The target is the periplasmic mercury ion-binding protein from Alphaproteobacteria.

Target sequence: MAAPQQARIEVSELFCPSCPLIAAQAVKSIDSVEIIEGDYDQDAETIVFLVSFDDAVTNAEEIADAPFEYGYPGRVLEMLTGS

Starting nanobody, numbered sequentially along the chain: QVQLVESGGGLVRPGGSLRLSCAASGSIEDIDILGWYRQAPGKQRELVARIASDGGTDYADSVKGRFTISRDNAKNAVYLQMNSLKPEDTAVYYCNAIDHSDGLEAYWGQGTQVTVSS

All structures and binding outcomes described here are computed, not measured.

## Round 1: G56->S and D58->R

In the binder's CDR2, G56 grazes target F15, while D58 rests against F15 near the like charge of target E13. Changing both gives a predicted gain, and the variant becomes the running best. S56 packs on target F15 and C16, and R58 forms a salt bridge with target E45. Binder R50 trades its E13 salt bridge for further contacts along target Y70, G71 and Y72. Added packing or better charge pairing could explain the gain.

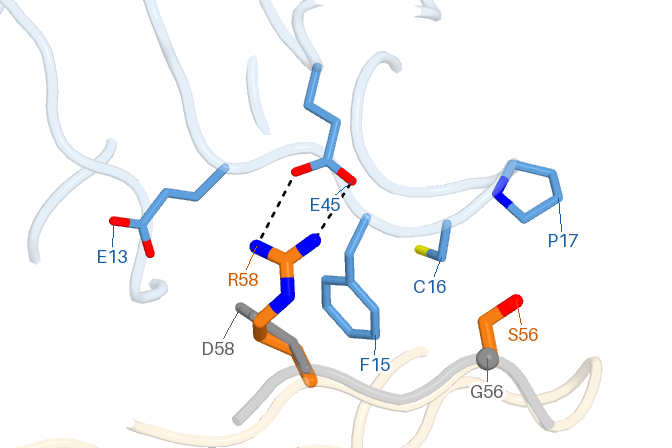
D58->R and G56->S near target E13, F15, C16, P17 and E45, with old side chains gray, new ones orange and target residues blue. In every panel, a dashed line is a polar contact in that particular model; the text counts only contacts that most of the models share.

## Round 2: D32->G

Binder D32, in CDR1, lies against target I22. With glycine there, predicted affinity increases, and the change is carried forward. G32 makes no stable contact, but binder H100 now reaches I22, while binder I98 leaves I22 and R50 leaves target Y72. Removing an unpartnered carboxylate from beside a hydrophobic side chain may be what helps.

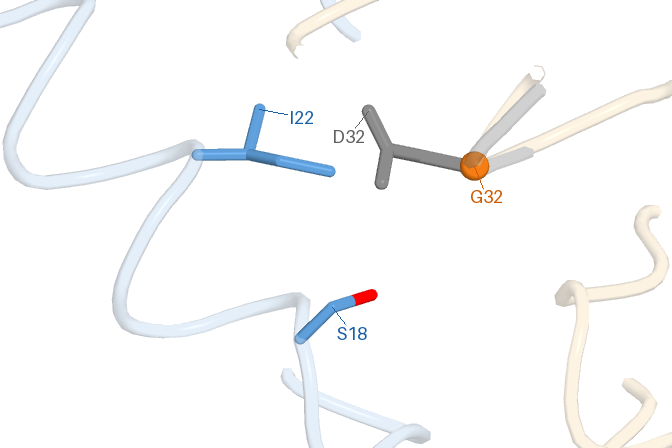
D32->G with target S18 and I22.

## Round 3: I33->M and R50->I

Binder I33 packs on target F15 and I22. Binder R50 touches F15 and G71 and hydrogen-bonds to the target backbone at Y70 and G71. The pair of changes brings a large predicted loss and is dropped. No reliable bound arrangement emerges. Isoleucine cannot make arginine's side-chain hydrogen bonds, a plausible cause, although M33 may also contribute.

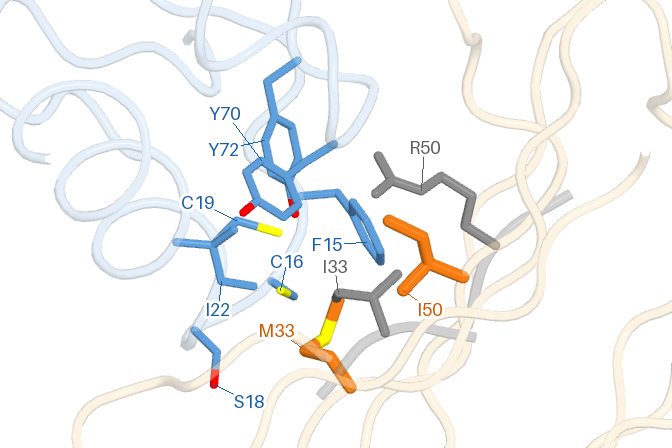
I33->M and R50->I with target F15, C16, S18, C19, I22, Y70 and Y72.

## Round 4: G32->E and G103->H

Binder G32 has no lasting contact, and G103, in CDR3, only brushes target Q25. Predicted affinity is about the same, so the running best stands. E32 hydrogen-bonds to target S18 and packs on S18 and I22, binder L104 also meets I22, and H103 holds no contact. The added contacts bring no evident benefit in this setting.

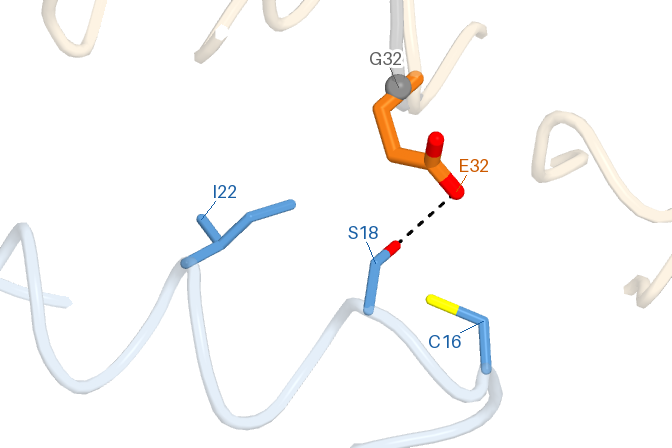
G32->E with target C16, S18 and I22.

## Round 5: D30->Y

Binder D30, in CDR1, makes no persistent contact with the target. Tyrosine leaves predicted binding essentially unchanged and is not kept. Y30 also fails to engage the target, which probably explains why so different a side chain matters so little.

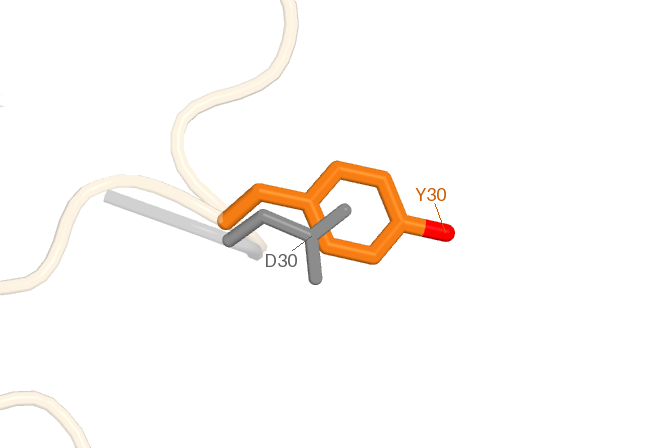
D30->Y, with no target residue near enough to be drawn.

## Round 6: D99->E and G103->H

In the binder's CDR3, D99 has no stable contact and G103 grazes target Q25. The changes are computed to be roughly neutral and are not adopted. E99 stays clear of the target and H103 only skims Q25, so the interface has little apparent reason to respond.

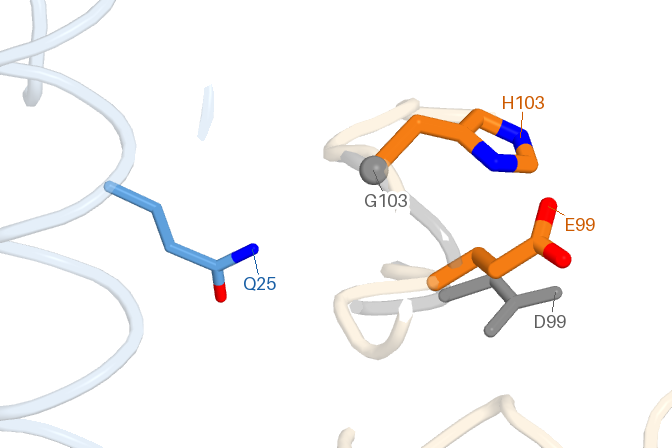
G103->H and D99->E with target Q25.

## Round 7: G32->E, R58->D, D99->E and G103->H

In the running best, binder R58 packs on target F15 and forms salt bridges with target E13 and E45. Binder G32 and D99 lack stable contacts, and G103 brushes target Q25. The variant is predicted to bind more tightly and becomes the running best, carrying all four changes.

E32 hydrogen-bonds to target S18 and packs on S18 and I22, while E99 and H103 remain peripheral. D58 keeps the F15 contact but again sits near the like charge of E13. Binder R50 regains its E13 salt bridge and gives up its hydrogen bond to the Y70 backbone. Binder H100 adds packing on target L21, and L104 on I22. The other three changes appeared in neutral rounds, so restoring D58 may matter, perhaps by freeing E13 to pair with R50. That change is never tested alone, however, and the gain belongs to the combination.

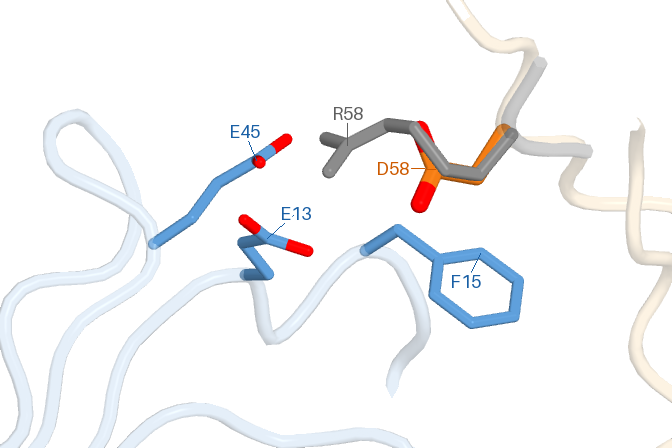
R58->D with target E13, F15 and E45.

## Round 8: E32->H and S56->L

Binder E32 hydrogen-bonds to target S18 and packs on S18 and I22, while S56 lies against target F15 and C16. Predicted affinity decreases sharply, and both changes are discarded. H32 hardly reaches S18 or I22, and L56 retains only C16. Binder I33 also loses I22, and D54 loses target P17. The missing hydrogen bond or the bulk of leucine may unseat these loops.

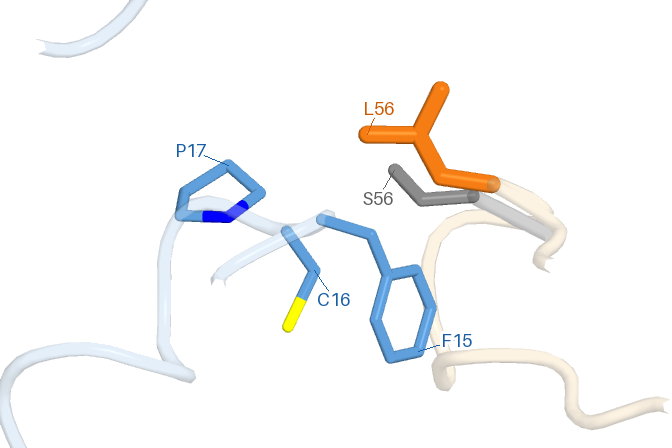
S56->L with target F15, C16 and P17.

## Round 9: E32->L, R50->M, I51->L and A52->S

Binder E32 engages target S18 and I22. Binder R50 pairs with target E13, packs on F15 and hydrogen-bonds to the G71 backbone. Beside it, I51 grazes F15 and A52 packs on target F15 and C16. This set is computed to be strongly unfavorable and is not kept. The model cannot place the binder with confidence. Losing the polar groups at 32 and 50 is a likely factor, but the four effects cannot be separated.

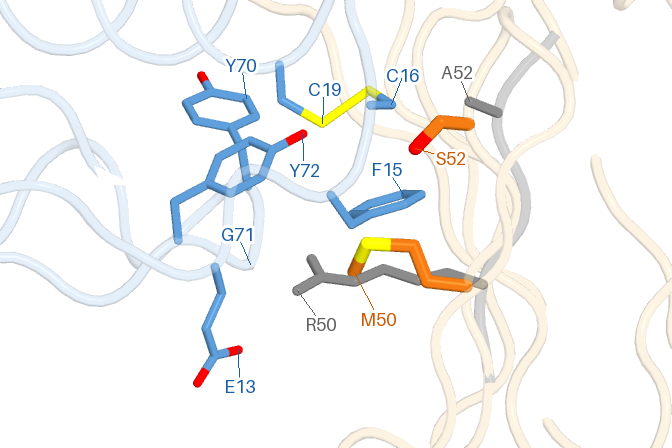
R50->M and A52->S, laid onto the earlier design's pose, with target E13, F15, C16, C19, Y70, G71 and Y72.

## Round 10: L104->F

Binder L104, in CDR3, nestles among target I22, Q25, A26 and Y70. With phenylalanine, the binder is predicted to bind much more weakly, so leucine stays. F104 packs on target L21, I22 and Q25 and makes backbone hydrogen bonds with Q25 and Y70, but no longer packs on A26 or Y70. Binder E32 and I33 lose I22, and H100 loses L21. The ring seems a poor fit for a site that leucine fills, and it appears to disturb neighboring contacts.

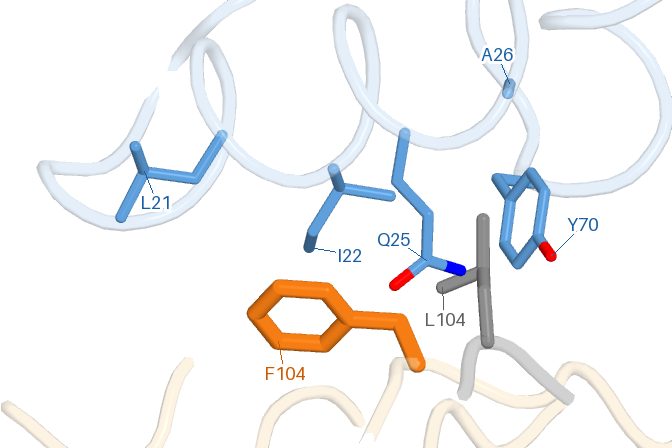
L104->F with target L21, I22, Q25, A26 and Y70.

## Round 11: E32->Q, I51->L, A52->P and L104->T

Binder E32 contacts target S18 and I22, I51 brushes F15, A52 lies on F15 and C16, and L104 sits among I22, Q25, A26 and Y70. A large predicted loss follows, leaving the running best in place. No dependable pose is found. Threonine may underfill the leucine site and proline may distort CDR2, though no single change can be blamed.

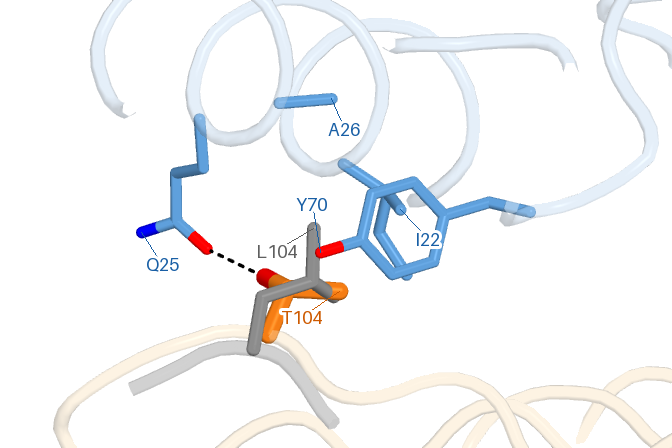
L104->T with target I22, Q25, A26 and Y70.

## Round 12: D58->E and A106->V

Binder D58 packs on target F15 near E13, and A106, in CDR3, packs on target Y70. Predicted affinity decreases steeply, and neither change is kept. E58 and V106 have the same partners as before, so the contacts do not explain the result. Both side chains are larger, which could add repulsion at E13 or crowding at Y70.

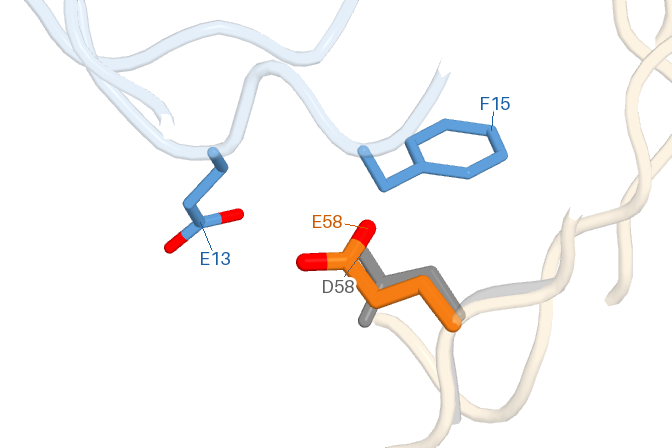
D58->E with target E13 and F15.

## Round 13: D30->Y, E32->D, D58->N and H103->P

Binder D30 has no stable contact, E32 engages target S18 and I22, D58 rests on F15 near E13, and H103 skims Q25. The combination is computed to be highly unfavorable and is set aside. D32 keeps the S18 hydrogen bond but misses I22. N58 still packs on F15, Y30 and P103 hold no contact, and binder S56 loses target C16. Removing the like charge beside E13 evidently does not offset the rest, which may include lost packing and a proline constraining CDR3.

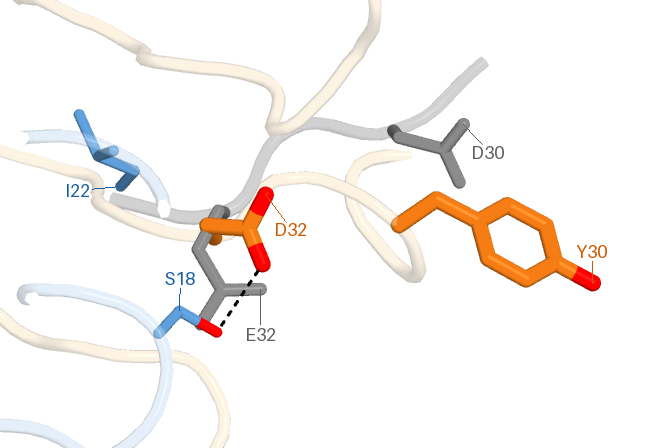
E32->D and D30->Y with target S18 and I22.

## Round 14: R50->H and D58->F

Both binder residues touch target F15. R50 also binds target E13 and the G71 backbone, while D58 lies close to E13. The variant is predicted to bind far more weakly and is dropped. Its placement on the target is uncertain. Histidine is shorter than arginine and mostly uncharged, so it probably cannot span the same partners, and F58 may add crowding.

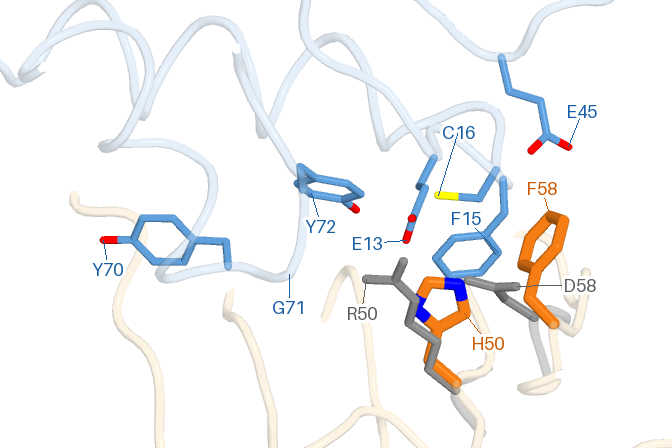
R50->H and D58->F, laid onto the earlier design's pose, with target E13, F15, C16, E45, Y70, G71 and Y72.

## Round 15: A52->F, S56->G, H100->Y and E105->Y

Binder A52 and S56 both pack on target F15 and C16. Binder H100 packs on target L21 and I22 and hydrogen-bonds to Q25, and E105 grazes Y70. The result is a large predicted loss, and the running best is retained. The complex has no trustworthy pose. Phenylalanine may be too large for the space at 52, but the other changes could matter as much.

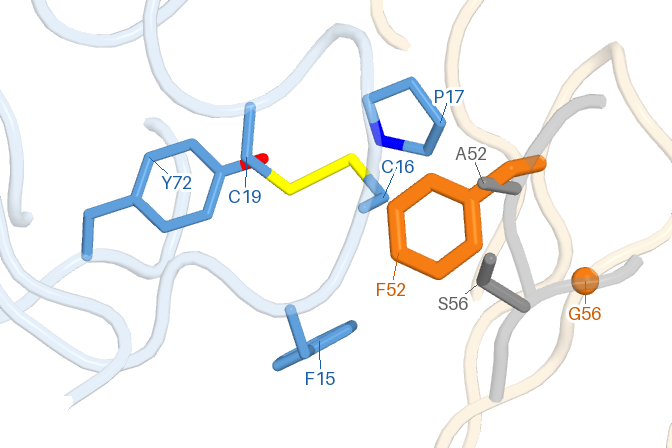
A52->F and S56->G with target F15, C16, P17, C19 and Y72.

## Round 16: R50->Y

Binder R50 links target E13, F15 and the G71 backbone. Tyrosine is computed to be strongly unfavorable, and arginine stays. Again no convincing complex forms, and here the effect traces to position 50 alone. Together with the variants carrying isoleucine, methionine and histidine, this suggests that the site needs arginine's reach, positive charge and hydrogen-bond donors.

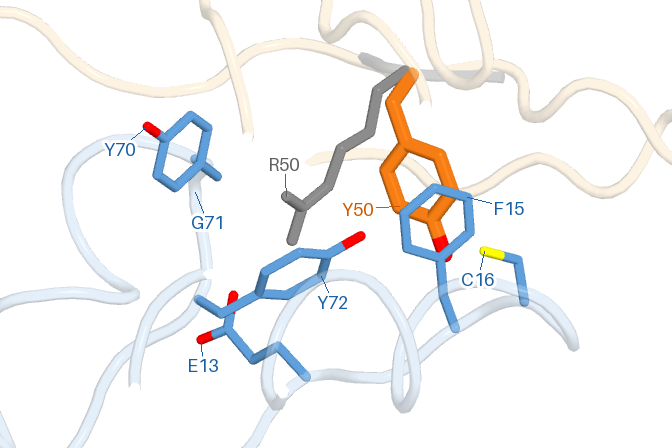
R50->Y, laid onto the earlier design's pose, with target E13, F15, C16, Y70, G71 and Y72.

## Final design and target preferences

The best design overall comes from round 7 and differs from the start by D32->E, G56->S, D99->E and G103->H. Its interface is modelled with confidence, and it is predicted to bind much more tightly than the starting nanobody.

Final sequence: QVQLVESGGGLVRPGGSLRLSCAASGSIEDIEILGWYRQAPGKQRELVARIASDGSTDYADSVKGRFTISRDNAKNAVYLQMNSLKPEDTAVYYCNAIEHSDHLEAYWGQGTQVTVSS

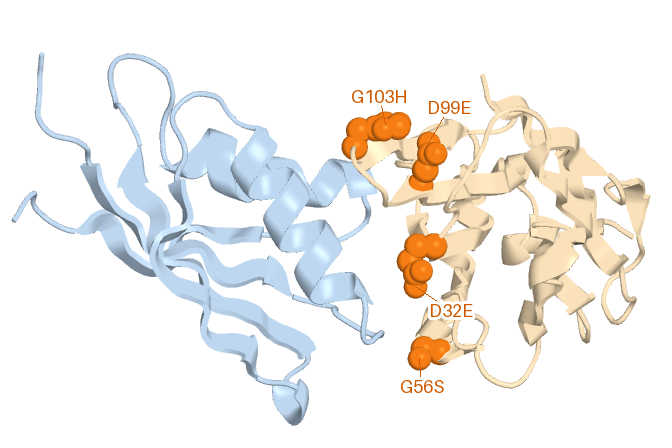
The final complex, with the target pale blue, the binder pale orange and side chains that differ from the start as orange spheres.

The predictions most clearly favor arginine at binder position 50, facing target E13, F15 and G71, and leucine at 104, among target I22, Q25, A26 and Y70. An aromatic replacement at either position is enough to cause a large predicted loss.

Less direct evidence favors small side chains at binder 52 and 56 against target F15 and C16, and glutamate at 32, which reaches both S18 and I22. Aspartate at 58 is favored in this combination despite nearby target E13. The modelled interface also relies on binder I33 against F15 and I22, D54 against P17, H100 against L21, I22 and Q25, and I98 and A106 against Y70, though none of these is varied alone. Binder positions 30, 99 and 103 appear tolerant of the tyrosine, glutamate and histidine tried there, respectively.

Overall, the predictions favor compact packing over the target's hydrophobic surface, supported by well-placed polar contacts. They argue against replacing R50 or L104 and, more tentatively, against added bulk at binder positions 52, 56, 58 and 106.